Shaping a minibinder for a PadR family regulator

A tyrosine on a strand, set among helices and loops, is the landmark of this site. The target is a PadR family transcriptional regulator from a Candidatus Bathyarchaeota archaeon, or possibly one domain of it, and the binder has 94 residues. All structures and outcomes here are computed rather than measured, and real binding may differ.

Target sequence: MYSRALPTPYLNTGYTRIFERGDLRFLILNLLRKRSNHGYGLMKAISEEFQYTPSPGVLYPTLQMLEDMGYVKATQENNRKVYSITDEGIKYLEENYDIVRRIEAAHTYIDKFMLRKDIIETNRLLLMNYPYLSQKKIEKIHDTIREMNRRIREIIFE

Starting binder: SDDSSSLIIIFLFPDDNGIQTIFFVAVDDGDSKVEFFRLEVKLDDGKLTEDNKKEIADFLRENLPGLSEDDVEALVELVAERAGTDSFFMYEYD

Structure prediction before any mutation:
């Protein structure tokens, strides 16, 4: 007999939400501050840097909202819209520096932890094998994770 | 706004025989319930074929009907860019 403890704690614990609701607008503005871009290019830049992709149905309404607020302007170039940050958009980023700093730090977290080979391998082992694990093996894996977390806590709070 | 977005986590696990396992993990907005969809495709020299892309697109349409055609195209492209390597990414859609 085996448990349904599958995409269990780390899939359900906020692993899925590195960014808070509403963070996308700051992510877009911060990217546009560096250079102007079209919508597809923004989507690709976000995907490559953060391993997170907002769909067109999420991205474009956000771009429209930023344009309506005067933080972004769009110009038509070669059959596509190109978005640029405005002076008001830059001021808006400056007024929310704490959020922008958190977003920039997320890049480091993703590179240093989420994309590590050994973290990815743990996900592979669990996802590929969970339907076949006995309850006893599941308990041993849980114990191993708890011991790992205890050691990590000791390091963080030294 | 009262609309909630949906999140998919995608895991990509190739093996030494050229088989690419893909998990699409649909996370319902804060619900404790999560749906898994597993698909396997045979890569050609570590890359998705056009038949693979069609198979993935059909799989997404069948199992995740909330996706638009633009979403399906974006997901196929994201998988194609990452096929042949161990990786994961997240996709948020409306």
């Amino acid at each position: 007999m085996y448990s349904r403890a599958l995409p269990t704690p780390y899939l359900n614990t906020g692993y899925t939400r590195i960014f808070e609701r509403g963070d996308l607008r700051f992510l877009i503005l911060n990217l546009l501050r560096k250079r102007s871009n079209h919508g597809y290019g923004l989507m690709k830049a976000i995907s490559e840097e953060f391993q997170y992709t907002p769909s067109p149905g999420v991205l474009y309404p956000t771009l429209q909202m930023l344009e309506d607020m005067g933080y972004v302007k769009a110009t038509q170039e070669n059959n596509r819209k190109v978005y640029s940050i405005t002076d008001e958009g830059i001021k808006y980023l400056e007024e929310n520096y704490d959020i922008v700093r958190r977003i920039e730090a997320a890049h480091t977290y993703i590179d240093k932890f989420m994309l590590r080979k050994d973290i990815i391998e743990t996900n592979r082992l669990l996802l590929m094998n969970y339907p076949y694990l006995s309850q006893k093996k599941i308990e041993k894996i849980h114990d191993t994770i708890r011991e790992m977390n205890r050691r990590i806590r000791e390091i963080i709070f030294e | 706004s009262d609309d909630s977005s949906s999140l998919i986590i995608i895991f990509l696990f190739p093996d030494d025989n050229g088989i690419q396992t893909i998990f699409f993990v649909a996370v319902d907005d804060g619900d404790s319930k999560v749906e898994f969809f597993r698909l396997e495709v045979k890569l050609d020299d570590g890359k998705l074929t056009e038949d693979n892309k069609k198979e993935i697109a059909d799989f997404l349409r069948e199992n995740l009907p909330g996706l638009s055609e633009d979403d399906v195209e974006a997901l196929v492209e994201l998988v194609a860019e990452r096929a042949g390597t161990d990786s994961f990414f997240m996709y948020e859609y409306d």

Initially, the binder's fourth strand pairs with the target's backbone beside that tyrosine, Tyr52. Its second helix lies near target Lys44 and Ser47, and several phenylalanines meet target Leu127 and Met128. Each design makes replacements in the reference, the best binder so far, and they carry forward only if that design becomes the new reference.

1. Does Phe11Gln + Phe36Tyr + Glu77Asp + Phe89Tyr weaken or strengthen association with the target? Prediction: it weakens it. On the first strand, Gln11 hydrogen-bonds to target Asn123 but gives up the ring's contacts with Leu11 and Leu127. Tyr36 trades target Leu6 for Leu11, Asp77 loses a faint touch on Tyr40, and Tyr89 leans on Gln51. Lost nonpolar contact may be the cost, though no replacement is tested alone.

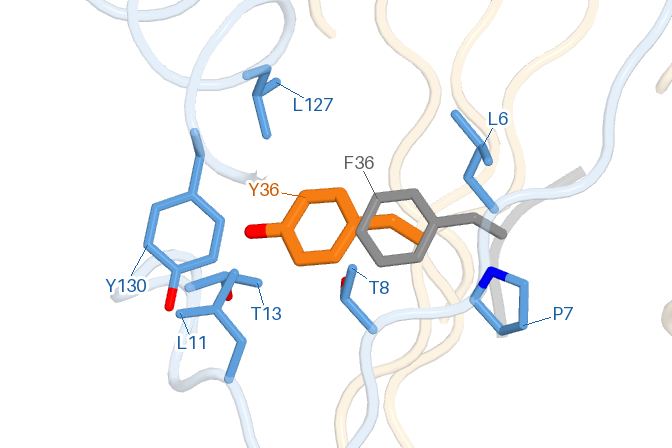
Phe36Tyr near target Leu6, Leu11 and Leu127, with the old side chain gray, the new one orange and target residues blue. Each close-up shows one of several predicted models, with close polar atoms joined by dashes; the text counts only contacts that most of the models share.

2. Is binding worse or better with Ser5Val + Glu81Lys + Asp86His + Glu92Met? Prediction: much worse, with no reliable placement of the binder. Ser5 only grazes the target, but in the reference Glu81, Asp86 and Glu92 form salt bridges with target Lys44, Arg124 and Arg17, respectively. Removing these acids together plausibly spoils the match to a positively charged surface.

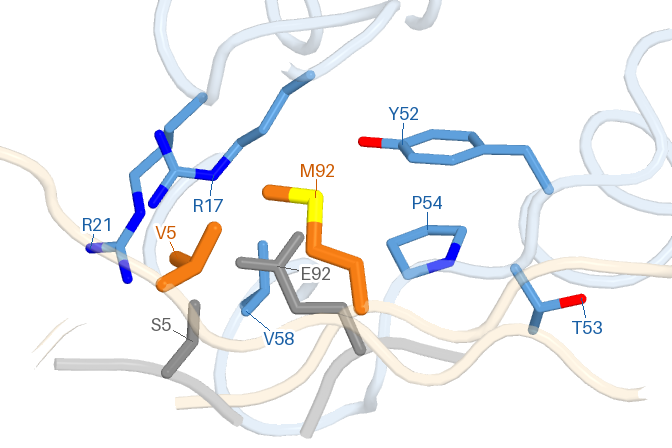
Glu92Met and Ser5Val near target Arg17, Arg21, Tyr52 and Val58.

3. How does Tyr93His alter recognition of the target? Prediction: recognition is essentially unchanged, so the reference stands. Either ring, near the end of the fourth strand, only brushes target Ser55 and Val58, which suggests that little depends on it.

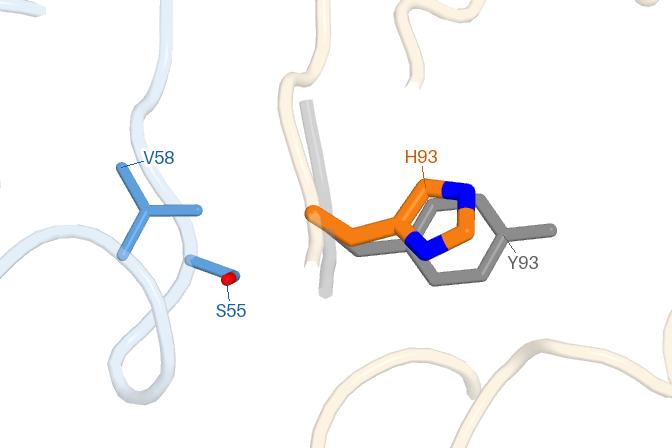
Tyr93His beside target Ser55 and Val58.

4. Would you keep or drop Ser5Phe + Glu77Gln + Ser87Asn + Glu92Met? Prediction: drop it; binding suffers greatly, and the model finds no convincing complex. Ser5, Glu77 and Ser87 have little or no target contact in the reference. Suspicion falls on losing Glu92, which bridges to target Arg17 and hydrogen-bonds to Tyr52, although the bulky Phe5 could also interfere.

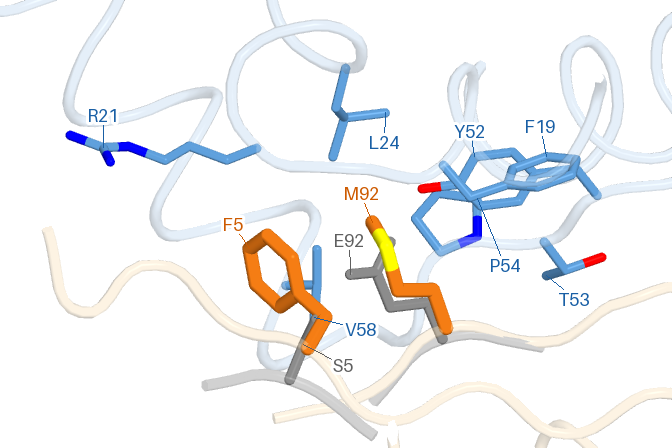
Glu92Met and Ser5Phe near target Arg21, Tyr52 and Val58.

5. Does Tyr91Trp weaken or strengthen the association? Prediction: it weakens it sharply, leaving the binder's position uncertain. Tyr91 rests against target Thr53 and Ser55 in the middle of the paired strand. The larger indole may not fit there without disturbing the backbone pairing on either side.

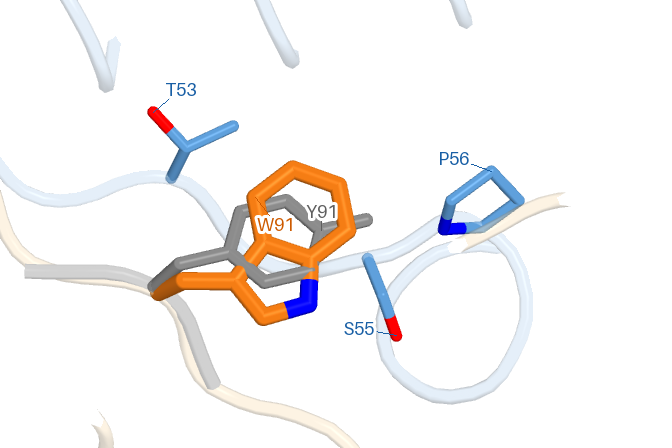
Tyr91Trp beside target Thr53, Ser55 and Pro56.

6. Is binding worse or better with Glu81Asp + Phe89Tyr? Prediction: worse. Tyr89 sits closer against target Gln51, but Asp81, on the second helix, loses the salt bridge to Lys44. Aspartate keeps the charge with a shorter reach, a likely explanation, although Tyr89 could share the blame.

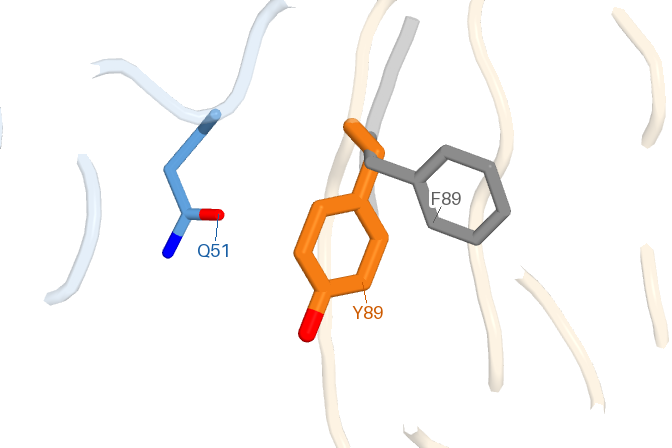
Phe89Tyr beside target Gln51.

7. How does Glu92Lys alter recognition? Prediction: recognition worsens drastically, and no dependable binding arrangement emerges. This lone replacement puts a positive charge where glutamate pairs with target Arg17 and accepts a hydrogen bond from Tyr52. Repulsion probably compounds the loss of those interactions.

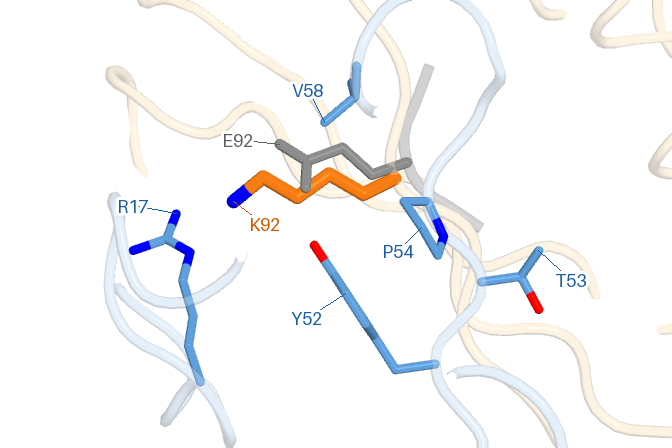
Glu92Lys near target Arg17, Tyr52 and Val58.

8. Would you keep or drop Met90Gln? Prediction: keep it; binding improves, and this becomes the reference. Like methionine, Gln90 pairs its backbone with target Gln51 and Thr53 and touches Tyr52. It also rests against target Ile18 and hydrogen-bonds to the backbone of Thr16 and Ile18. An amide can both donate and accept hydrogen bonds, which seems to suit this loop.

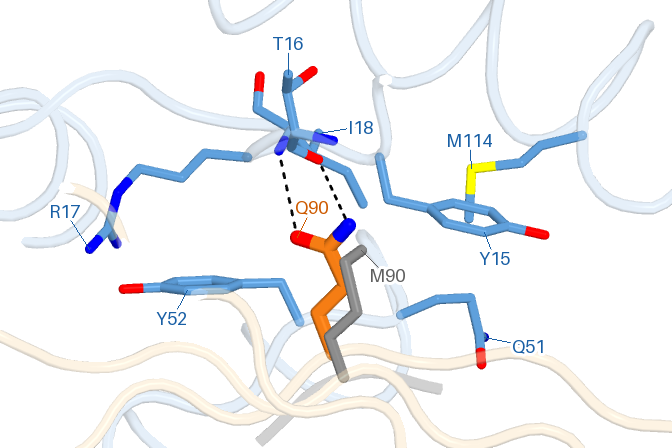
Met90Gln among target Thr16, Ile18, Gln51 and Tyr52.

9. Does Phe13Val + Gln90Glu weaken or strengthen the association? Prediction: it weakens it. The smaller Val13, on the first strand, keeps target Arg124 and Met128 but loses Asn123 and Leu127. Glu90 bonds to target Tyr15 in place of the loop backbone, perhaps because a carboxylate cannot donate a hydrogen bond. Either change could account for the decline.

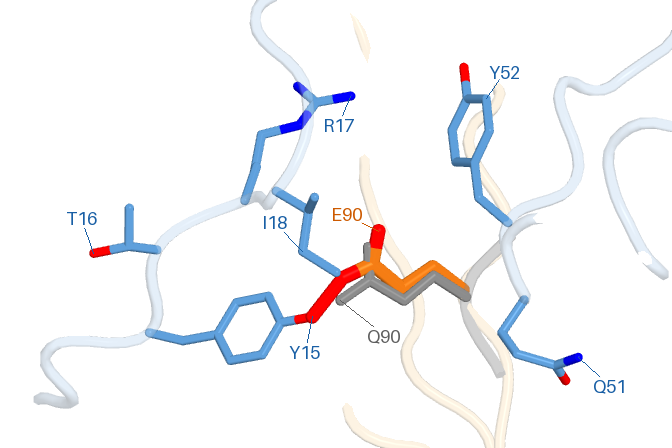
Gln90Glu near target Tyr15, Thr16, Ile18 and Tyr52.

10. Is binding worse or better with Glu55Leu + Leu78Gln + Gln90Ser + Glu92Gln? Prediction: far worse. Binder position 55 stays clear of the target, and Gln78 adds a hydrogen bond to target Ser47. However, the short Ser90 loses the bonds to the loop backbone, while neutral Gln92 keeps its bond to target Tyr52 but forfeits the Arg17 salt bridge. Strand pairing survives, suggesting that it is not enough by itself.

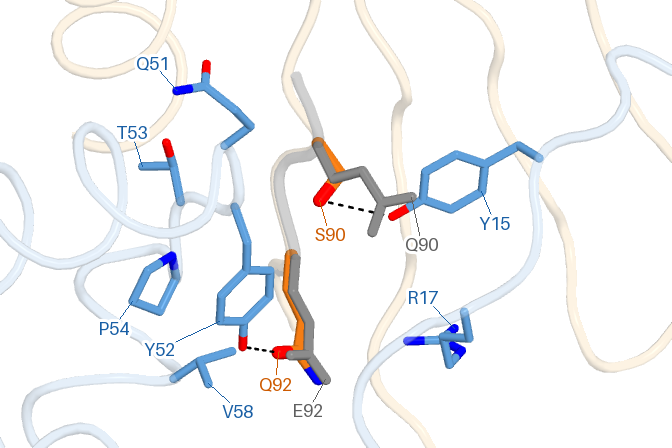
Glu92Gln and Gln90Ser near target Tyr15, Arg17 and Tyr52.

11. How does Ser4Pro + Phe23Gln alter recognition? Prediction: recognition worsens. Loop position 4 only skims target Arg21 in either form. On the second strand, Phe23 covers target Leu127 and Met128, whereas Gln23 scarcely reaches Leu127. A polar amide is probably a poor partner for that oily patch, though the proline's effect is not separated.

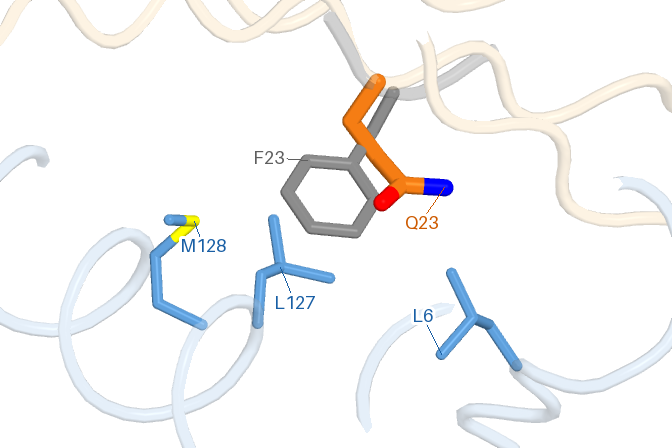
Phe23Gln near target Leu127 and Met128.

12. Would you keep or drop Phe36Leu + Ala74Val? Prediction: keep it; binding improves, and both enter the reference. On the third strand, Leu36 retains target Leu11 and Leu127, gives up Thr8 and Tyr15, and gains Tyr130. On the second helix, Val74 reaches target Met43 and Pro56, where alanine made no lasting contact. Better nonpolar fit is plausible, but the credit cannot be divided.

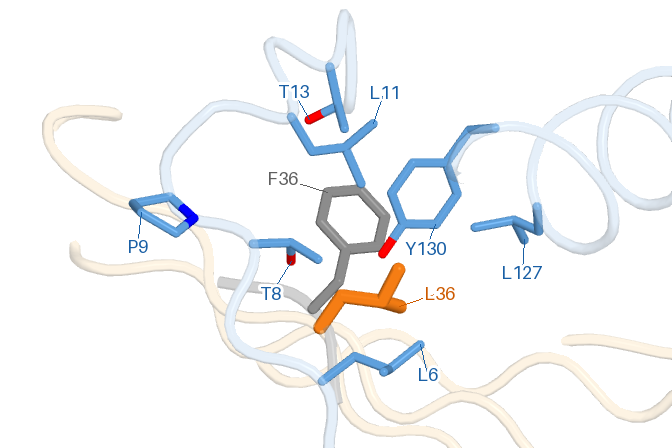
Phe36Leu among target Thr8, Leu11, Leu127 and Tyr130.

13. Does Asp28Glu + Phe59Met + Val74Arg + Phe89Leu weaken or strengthen the association? Prediction: it weakens it. Position 28 remains out of contact, Met59 loses target Ala5, and Leu89 still meets Gln51. Arg74 keeps target Met43 but loses Pro56. A long, charged side chain may suit this nonpolar spot poorly, though it is only one of the suspects.

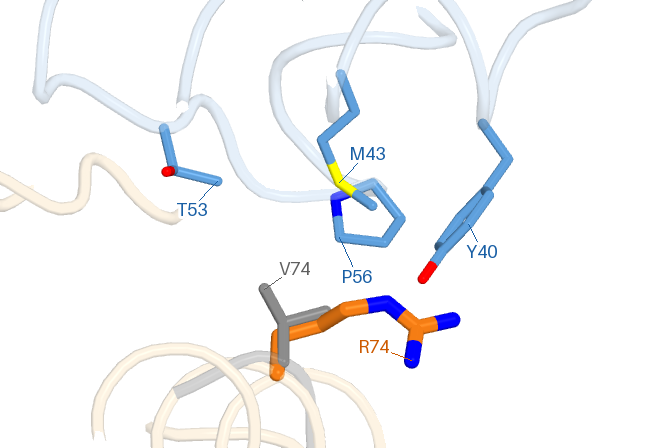
Val74Arg near target Tyr40, Met43 and Pro56.

14. Is binding worse or better with Val25Ile + Asp29Glu + Lys42Pro + Glu92Asp? Prediction: better, so all four join the reference. Ile25 just grazes target Leu127, and Pro42 makes no lasting contact. Loop residue Glu29 keeps a salt bridge to target Arg17 but loses the one to Arg21. Asp92 now bridges both arginines while preserving the Tyr52 hydrogen bond and strand pairing. The shorter acid may place its charge better, but its contribution is not isolated.

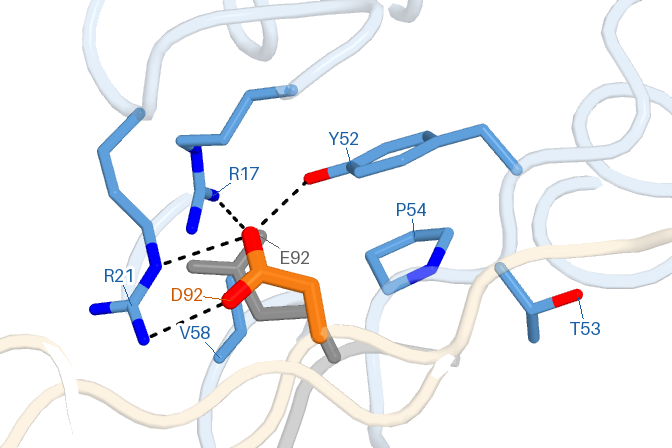
Glu92Asp near target Arg17, Arg21 and Tyr52.

15. How does Phe89Leu alter recognition? Prediction: recognition is about the same, and the reference stays. Leucine lies against target Gln51 as phenylalanine does, so a ring seems unnecessary. Binder Glu77 loses its bonds to target Tyr40 and Lys44 without evident cost. The result also suggests that Leu89 was not the problem in design 13.

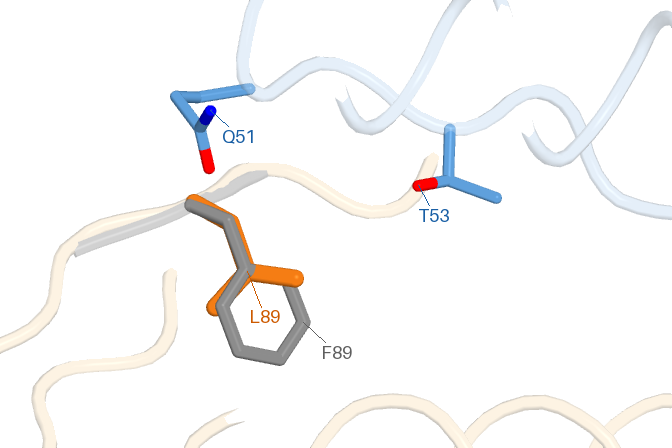
Phe89Leu beside target Gln51 and Thr53.

16. Would you keep or drop Phe37Glu? Prediction: either way, binding hardly shifts, so the reference keeps Phe37. This third-strand ring touches target Ala5, while glutamate finds no steady partner. That contact appears dispensable, although a new hydrogen bond from binder Ser5 to target Arg17 might offset its loss.

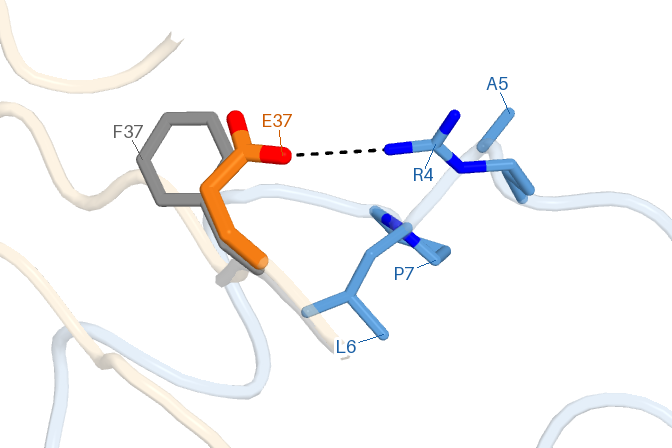
Phe37Glu near target Arg4, Ala5 and Leu6.

17. Does Phe23Arg + Tyr93Arg weaken or strengthen the association? Prediction: it weakens it greatly. Arg23 keeps target Leu127 but loses Met128, and the backbone hydrogen bond at position 93 moves from target Arg21 to Ser55. One new charge lands on a nonpolar patch and the other near the target's arginines, so either could be responsible.

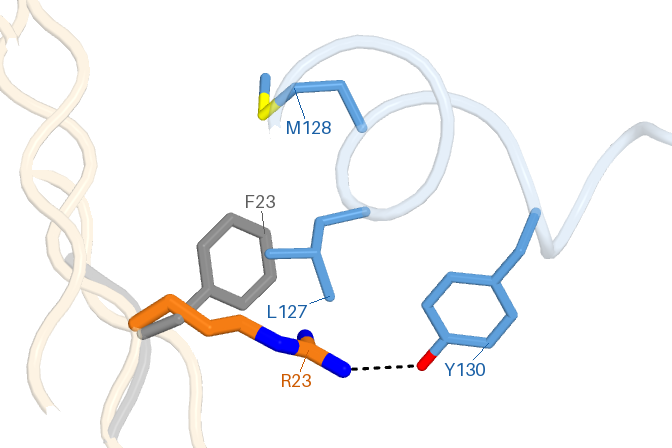
Phe23Arg near target Leu127, Met128 and Tyr130.

The best binder overall is design 14, which combines Val25Ile + Asp29Glu + Phe36Leu + Lys42Pro + Ala74Val + Met90Gln + Glu92Asp. It is predicted to bind far better than the starting binder, with a confidently modelled interface.

Final binder: SDDSSSLIIIFLFPDDNGIQTIFFIAVDEGDSKVELFRLEVPLDDGKLTEDNKKEIADFLRENLPGLSEDDVEVLVELVAERAGTDSFFQYDYD

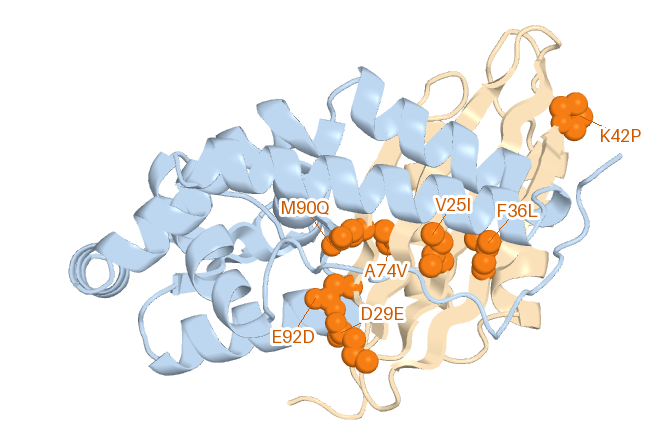
The whole final complex, with the target pale blue, the binder pale orange and side chains that differ from the start shown as orange spheres.

The predictions favor a binder strand paired with target Gln51, Thr53 and Ser55 and furnished with specific side chains. Glutamine at binder position 90 bonds to the target's loop backbone, tyrosine at 91 lies over Thr53 and Ser55, and an acid at 92, aspartate in the best design, faces Arg17 and Arg21.

Around that strand, they favor nonpolar cover for target Leu127 and Met128, supplied by binder Phe11, Phe13, Phe23 and Leu36, and a compact nonpolar residue at 74 against target Met43 and Pro56. Binder Glu81 and Asp86 supply the charges for target Lys44 and Arg124. Most of these preferences rest on combined replacements. Single replacements show tolerance for Glu37, Leu89 and His93.

The clearest things to avoid, by these predictions, are tryptophan at 91 and lysine at 92. Neutral residues at 92, polar ones at 11 or 23, and a shortened acid at 81 also appear only in designs expected to bind less well.